A binder for this face of TsaE, a tRNA threonylcarbamoyladenosine biosynthesis protein from Bacteroidota, must solve a mixed chemical problem. Exposed strands present arginines, glutamines and backbone groups beside nonpolar patches, and any polar group that gives up its water needs a new partner.

The target sequence is: MQFEAKSLEDLKQLAPVLAELIPKGVVLFQGDMGAGKTTTISALCEAWGVVTPVQSPTFSLVNEYETLNGETIFHFDFYRLEDEEEAMDMGYEDYFWSGNRCLVEWPEKIPTLLPKTFTLVRISVSDGIRTIQLRLP

The starting antibody Fv is: VH: QVQLVQSGAEVKKPGASVKVSCKASGYTLTSYDDNWVRQAPGQGLEWMGEILDGLGVTYYDEKFQGRVTMTRDTSISTAYMELSRLRSDDTAVYYCARPFWASPPGLIYWGQGTTVTVSS VL: DIQMTQSPSFLSASVGDRVTITCRASQSIYYFLAWYQQKPEKAPKRLIYKASNLDSGVPSRFSGSGSGTEFTLTISSLQPEDFATYYCQQLFGSPWTFGQGTKLEIK

Co-folded model of the target and the binder:
Amino acid sequence: MQFEAKSLEDLKQLAPVLAELIPKGVVLFQGDMGAGKTTTISALCEAWGVVTPVQSPTFSLVNEYETLNGETIFHFDFYRLEDEEEAMDMGYEDYFWSGNRCLVEWPEKIPTLLPKTFTLVRISVSDGIRTIQLRLP
Amino acid sequence: QVQLVQSGAEVKKPGASVKVSCKASGYTLTSYDDNWVRQAPGQGLEWMGEILDGLGVTYYDEKFQGRVTMTRDTSISTAYMELSRLRSDDTAVYYCARPFWASPPGLIYWGQGTTVTVSS
Amino acid sequence: DIQMTQSPSFLSASVGDRVTITCRASQSIYYFLAWYQQKPEKAPKRLIYKASNLDSGVPSRFSGSGSGTEFTLTISSLQPEDFATYYCQQLFGSPWTFGQGTKLEIK
Repeated sequence: MQFEAKSLEDLKQLAPVLAELIPKGVVLFQGDMGAGKTTTISALCEAWGVVTPVQSPTFSLVNEYETLNGETIFHFDFYRLEDEEEAMDMGYEDYFWSGNRCLVEWPEKIPTLLPKTFTLVRISVSDGIRTIQLRLP
Repeated sequence: QVQLVQSGAEVKKPGASVKVSCKASGYTLTSYDDNWVRQAPGQGLEWMGEILDGLGVTYYDEKFQGRVTMTRDTSISTAYMELSRLRSDDTAVYYCARPFWASPPGLIYWGQGTTVTVSS
Repeated sequence: DIQMTQSPSFLSASVGDRVTITCRASQSIYYFLAWYQQKPEKAPKRLIYKASNLDSGVPSRFSGSGSGTEFTLTISSLQPEDFATYYCQQLFGSPWTFGQGTKLEIK
């Protein structure tokens, strides 16, 4: 499935549709730096009921959010990951198999650790138009 | 302009394997998923599977699961499809095809096709 | 898996005719459908993406419509070069299944 967002407003209108399609579990976000991965994650989290600010984790590798109905969302950013052992050391498996949503930026940094089942979100920008490709498990 | 050039026609015996190559030129060669589609003589198009860009993850149609392997060598801009334990009903033209994941969906770039004949 | 059923399987028509080919999905695929034309001994060519958007260089006599489970490809005035086989493909979810095809013959 492929969608377009011509503005942040379009993205916010699209986010509830994407949020309804995306099942619980691991969600991988591919796209170049500045393509809008974190912005899209923020819009999805709002649609799922997160009311606190959503931002990409830095040195912690993972941020945790809570929805209004008490569900937990984990947000990973592996951009700074030097090797896959760092993900194992922080116990990524406890998050990925928790049954909670795990939103993962830079999944290319953990190619041998990816689960068999995941949703894939790919984001690109061309001529100011953001293209979002969604692949369900 | 992207061009996909496939390896030449092959004749195989039942039980053998075949490996078809697909070389891309003329564009960014690591931004595409590689899809494989076959067409038996007088039949329709059959999607076989794909290998995803950047992740190396593969998805195969159940019909081919356990017999097909799809790989990429990004250093030479080449995708491969290997089909093992060949049967006579695997006789077909095999196409590589690429969606551009930053453009409108669907298989816009196609190779010329590789004829594989499995004779009993 | 999402099954795609095309009708008719074979169609014979005269130059100038209006031709309609249908494609039905086993579940809603919204507008995530492409149409392809394949001439003998050639690779398929994408004509339409997202159910209704013509690719660049495709003649305006081609049009696509539909959403959900039912889609149509229409040729408003059939030309001799339109003799081909036409396929739909769903792009909602993997596996990316094709319809079985519609062979269009020109009388």

Binder residues carry HC for heavy chain or LC for light chain, unlabelled residues belong to the target, and numbering is sequential along each chain. All structures and substitution effects here come from computational prediction, not measurement. Each candidate is compared with the parent sequence, the best design so far.

The first candidate changes HC aspartate 33 to tyrosine, HC aspartate 53 to glutamine and HC proline 105 to serine, and predicted affinity is much lower. In the parent, HC Asp33 forms salt bridges with Arg122 and Arg135, the HC Asp53 backbone hydrogen-bonds to Gln30 and Arg122, and HC Pro105 rests against Gln2. The candidate cannot be placed reliably, so lost charge pairing is only a plausible cause.

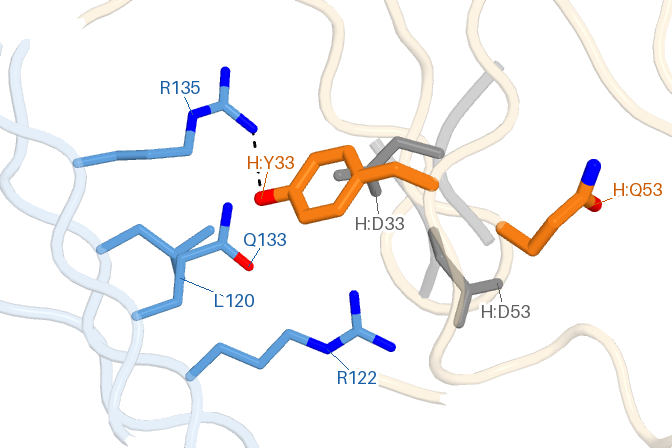
HC aspartate 33 to tyrosine and aspartate 53 to glutamine near Arg122 and Arg135, with old side chains gray, new ones orange and target residues blue. Throughout, dashed lines are the polar contacts of just the one model drawn; the text goes by what most predictions agree on, which may be fewer bonds.

Changing HC valine 57 to isoleucine and HC proline 104 to arginine is predicted to diminish binding. The isoleucine keeps valine's contact with Phe118, and the arginine, like proline, only grazes Gln2. Nearby, HC Leu55 loses its packing against Leu114 and Leu120, which may contribute.

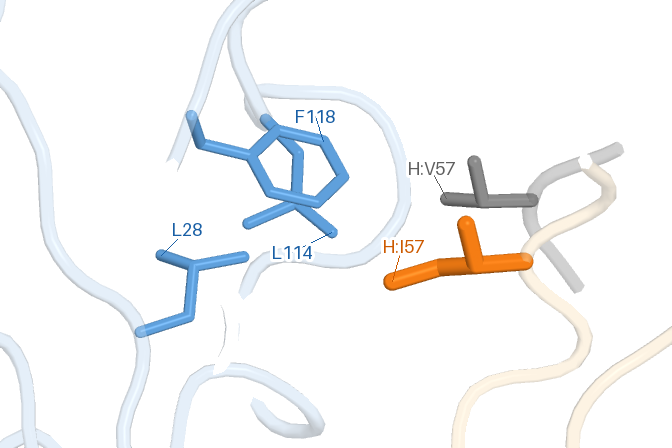
HC valine 57 to isoleucine beside Leu114 and Phe118.

Together, HC serine 103 to asparagine, LC phenylalanine 32 to asparagine and LC tryptophan 96 to glutamate are predicted to be harmless but bring no gain, so the parent stays. HC Asn103 preserves a backbone hydrogen bond to Gln2. LC Asn32 still touches Met1 but trades packing against Gln2 and Phe3 for a hydrogen bond to the Gln2 backbone, while LC Glu96 replaces packing against Arg135 with a salt bridge. The polar gains may roughly repay the lost aromatic surface.

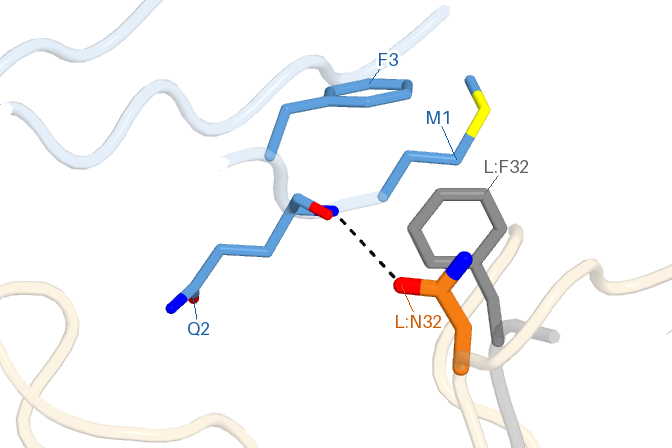
LC phenylalanine 32 to asparagine beside Met1, Gln2 and Phe3.

A candidate with HC glycine 54 to leucine, HC leucine 55 to serine and LC tyrosine 30 to leucine is computed to be strongly unfavorable. No dependable binding geometry emerges. The parent's HC Leu55 lies against Gln30, Pro107, Glu108, Leu114 and Leu120, a surface that small, polar serine probably cannot cover.

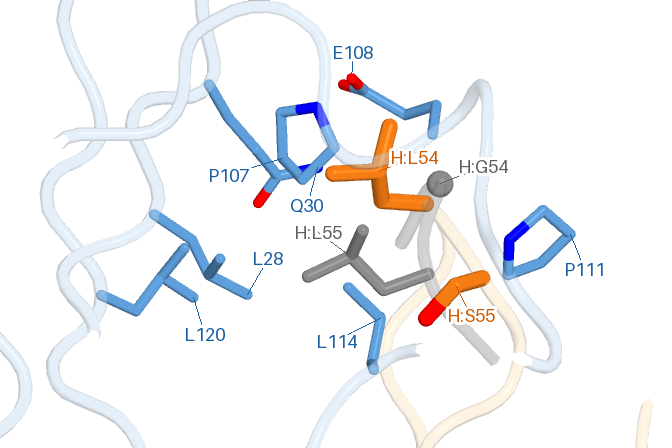
HC glycine 54 to leucine and leucine 55 to serine, overlaid on the parent's pose near Gln30, Pro107 and Glu108.

With HC aspartate 53 to isoleucine and HC leucine 55 to tyrosine, predicted affinity is far lower. The complex is too uncertain to read, though added bulk might disturb the loop's backbone hydrogen bonds to Gln30 and Arg122.

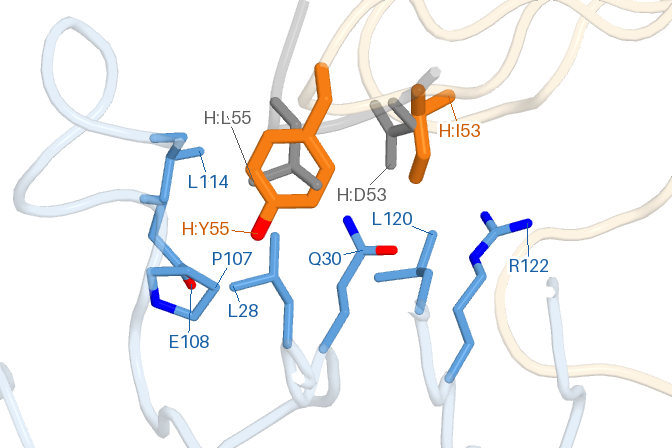
HC aspartate 53 to isoleucine and leucine 55 to tyrosine near Gln30, Glu108 and Arg122.

Pairing HC aspartate 33 to tyrosine with HC alanine 102 to histidine is predicted to be very harmful. The model finds no convincing placement. HC Ala102 only brushes Ser124 and Thr131, so suspicion falls on removing the carboxylate facing Arg122 and Arg135, although histidine could also crowd the interface.

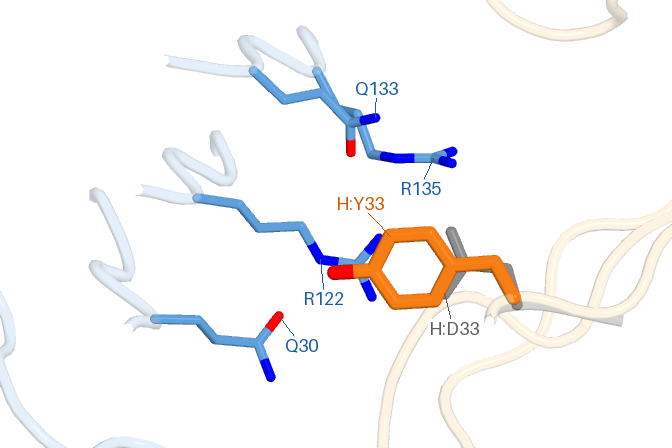
HC aspartate 33 to tyrosine, overlaid on the parent's pose near Arg122 and Arg135.

The combination of HC valine 57 to aspartate, HC proline 104 to lysine and HC leucine 107 to arginine is predicted to diminish binding sharply. Its contacts cannot be assigned. Of the replaced residues, only the valine packs firmly against the target, and a carboxylate probably suits its partner, Phe118, poorly.

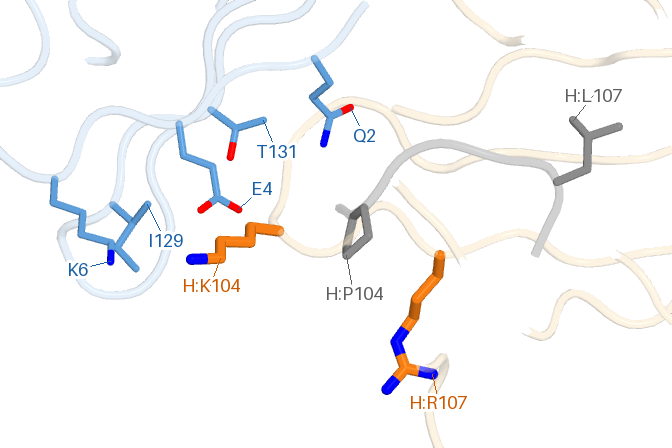
HC proline 104 to lysine and leucine 107 to arginine, overlaid on the parent's pose near Gln2 and Glu4.

Next, HC aspartate 33 to leucine and HC leucine 52 to aspartate are computed to be highly unfavorable. An acid leaves its salt bridges and another appears at a position that only skims Leu120, Arg122 and Arg135. No trustworthy structure results, but the outcome suggests that the placement of charge matters.

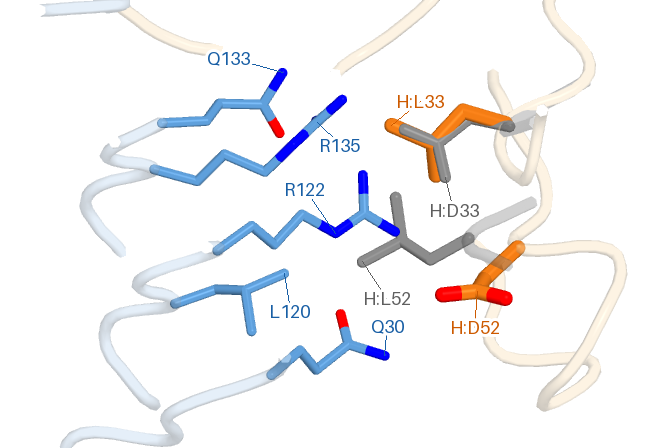
HC aspartate 33 to leucine and leucine 52 to aspartate, overlaid on the parent's pose near Arg122 and Arg135.

Combining HC valine 57 to isoleucine with LC leucine 91 to glutamate is predicted to boost binding greatly, and this candidate becomes the parent sequence. Both positions keep their contacts: HC Ile57 with Phe118, and LC Glu91 backbone to backbone with Met1. New packing joins HC Leu52 to Arg135, LC Tyr30 to Leu21 and LC Phe92 to Leu136. HC Leu55 again leaves Leu114 and Leu120, so that loss need not be costly. The benefit may lie in how the whole interface settles.

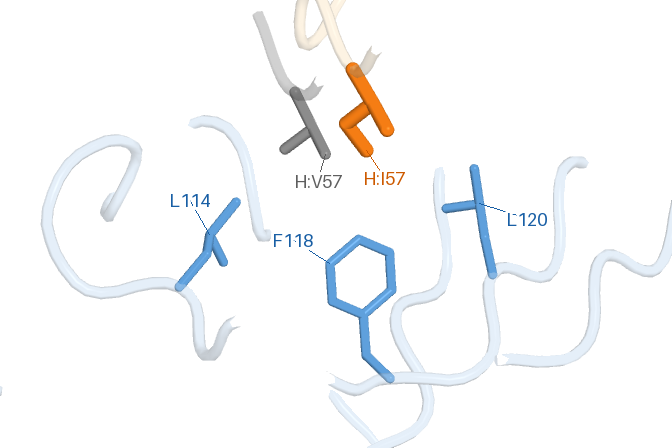
HC valine 57 to isoleucine among Leu114, Phe118 and Leu120.

On this parent, HC tryptophan 101 to tyrosine, LC phenylalanine 32 to glutamine and LC phenylalanine 92 to tyrosine give lower predicted affinity. The smaller HC Tyr101 loses Arg122 and Gln133, LC Gln32 exchanges Phe3 packing for a hydrogen bond to the Gln2 backbone, and LC Tyr92 keeps Met1 but releases Leu21 and Leu136. Reduced packing is a likely explanation.

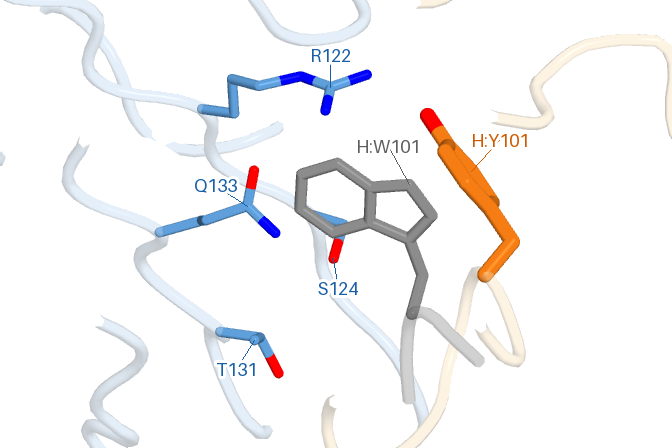
HC tryptophan 101 to tyrosine near Arg122, Ser124 and Gln133.

Changing HC aspartate 53 to lysine and HC alanine 102 to arginine is predicted to be harmful. Their backbone hydrogen bonds, to Gln30 and Thr131 respectively, give way to glancing contacts. The lysine may also be repelled by Arg122.

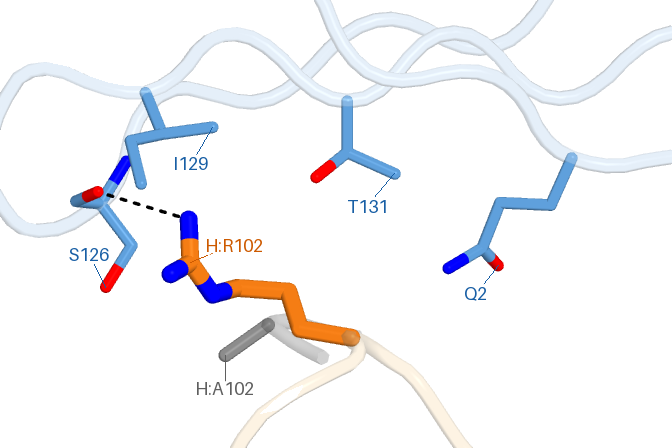
HC alanine 102 to arginine near Gln2, Ser126 and Thr131.

For HC leucine 52 to glycine, HC isoleucine 57 to methionine and LC tyrosine 31 to tryptophan, predicted affinity is much lower. The binding mode is unresolved. Glycine removes the side chain lying against Arg122 and Arg135, a plausible cost, but the substitutions beside Phe118 and Phe3 may also matter.

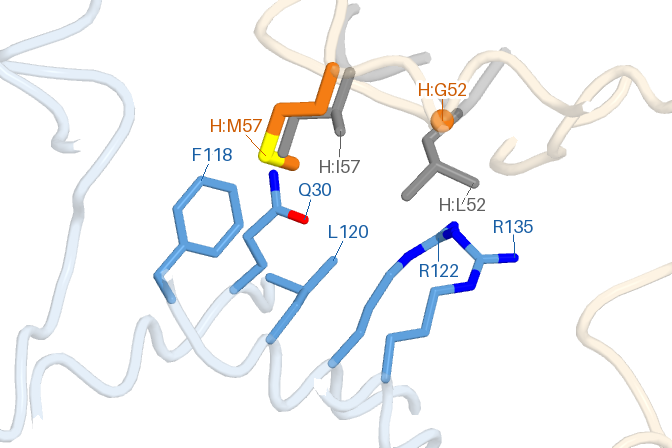
HC leucine 52 to glycine and isoleucine 57 to methionine near Phe118, Arg122 and Arg135.

A candidate carrying HC leucine 52 to valine, HC leucine 55 to tyrosine and LC phenylalanine 92 to tyrosine is computed to be very unfavorable. The shorter HC Val52 hardly reaches the arginines, and LC Tyr92 loses Leu136 and its backbone hydrogen bond with Met1. HC Tyr55 retains leucine's partners, making the other substitutions likelier causes.

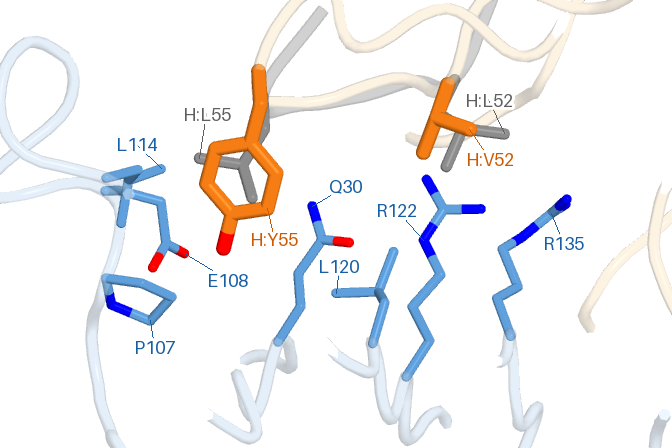
HC leucine 52 to valine and leucine 55 to tyrosine near Gln30, Pro107, Arg122 and Arg135.

Taking HC proline 105 to threonine and LC glutamate 91 to leucine is predicted to diminish binding severely. The binder shifts: HC Thr105 leaves Gln2, the LC Leu91 backbone bonds to Gln2 instead of Met1, and HC Asp33 and HC Leu52 lose Arg135. New contacts elsewhere apparently fail to compensate. This hints that LC Glu91 helps set the orientation, perhaps by attracting the target's amino terminus, though its effect is not isolated.

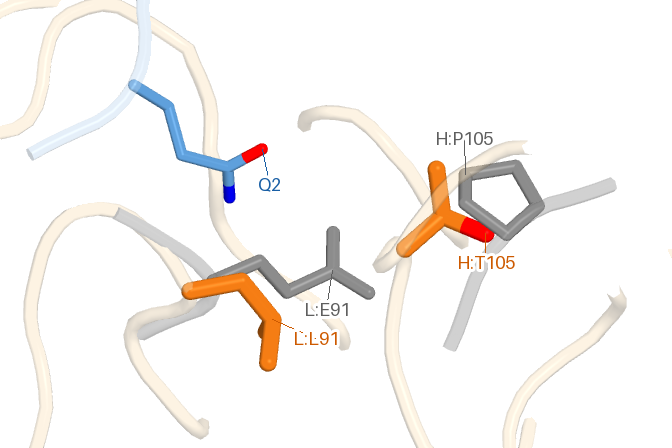
HC proline 105 to threonine and LC glutamate 91 to leucine near Gln2, with the parent overlaid on the new pose.

With HC aspartate 53 to asparagine, HC glycine 54 to histidine and HC alanine 102 to lysine, predicted affinity is lower. HC His54 engages Gln30 and Glu108, and HC Lys102 bonds to Ser124 in place of Thr131. However, HC Asn53 loses Gln30 and HC Leu55 loses Gln30 and Pro107, so the new contacts may displace more useful ones.

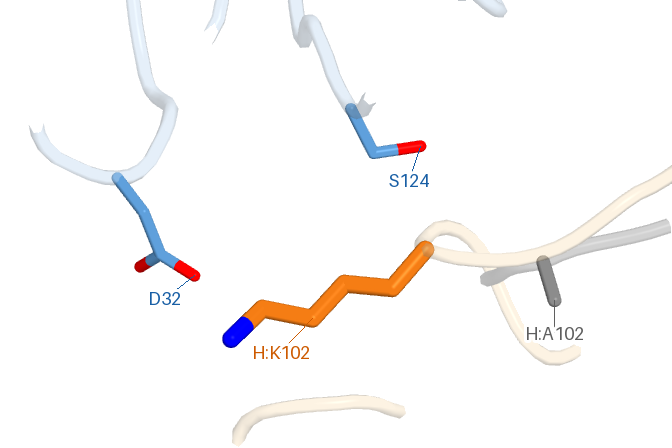
HC alanine 102 to lysine near target Asp32 and Ser124, with the parent overlaid on the new pose.

Together, HC proline 104 to arginine, HC glycine 106 to leucine and LC proline 95 to serine are predicted to be helpful, and all are carried forward. None of the old residues holds a steady contact. Now HC Arg104 lies against Glu4 and Ile129 and hydrogen-bonds to the Ser126 backbone, while HC Leu106 covers Gln2. LC Ser95 stays unengaged, but LC Ser94 bonds to the Leu136 backbone. HC Tyr59 also gains Arg135, and HC Asp53 loses Gln30. The same arginine scarcely reaches the target in the second candidate, so its value probably depends on context.

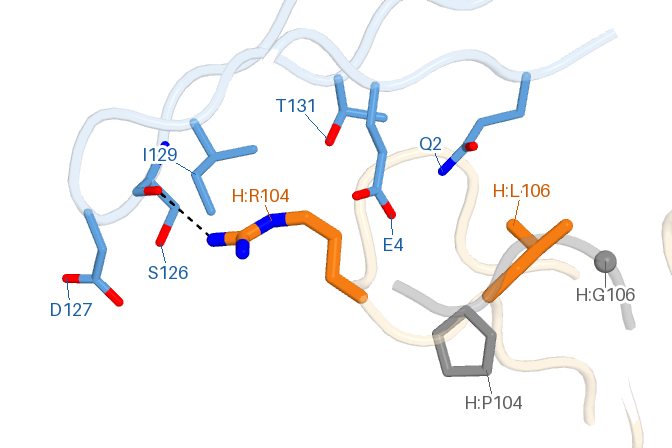
HC proline 104 to arginine and glycine 106 to leucine near Gln2, Glu4, Ser126 and Ile129.

This is the best design overall, with far higher predicted affinity than the start. It carries HC Ile57, HC Arg104, HC Leu106, LC Glu91 and LC Ser95: VH: QVQLVQSGAEVKKPGASVKVSCKASGYTLTSYDDNWVRQAPGQGLEWMGEILDGLGITYYDEKFQGRVTMTRDTSISTAYMELSRLRSDDTAVYYCARPFWASRPLLIYWGQGTTVTVSS VL: DIQMTQSPSFLSASVGDRVTITCRASQSIYYFLAWYQQKPEKAPKRLIYKASNLDSGVPSRFSGSGSGTEFTLTISSLQPEDFATYYCQQEFGSSWTFGQGTKLEIK

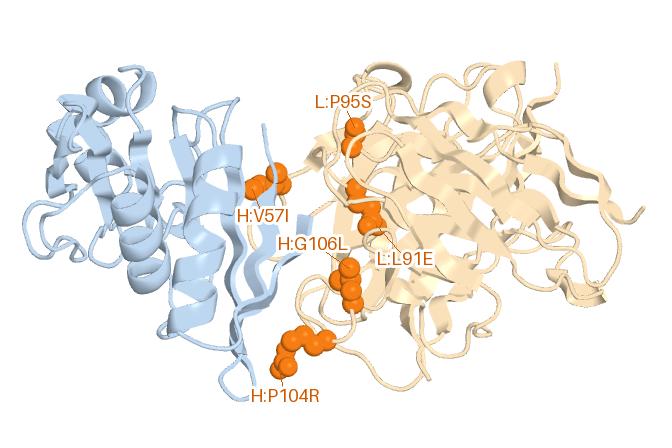
The final complex, with the target pale blue, the binder pale orange and substituted side chains as orange spheres.

The predictions favor acids at HC 33 and HC 50 facing Arg122 and Arg135, flanked by large packing residues: HC Leu52, HC Tyr59 and HC Trp101. They favor aliphatic side chains at HC 55 against Gln30, Pro107 and Glu108, and at HC 57 against Phe118. Aromatics at LC 30, LC 32 and LC 92 cover Met1, Phe3, Leu21 and Leu136, although asparagine at LC 32 is tolerated in one combination. Glutamate at LC 91, arginine at HC 104 and leucine at HC 106 complete the preferred set. Because substitutions come in groups, the cautions are inferences: avoid removing the acid at HC 33, shrinking HC 52 or HC 101, or placing small polar residues at HC 55 and HC 57.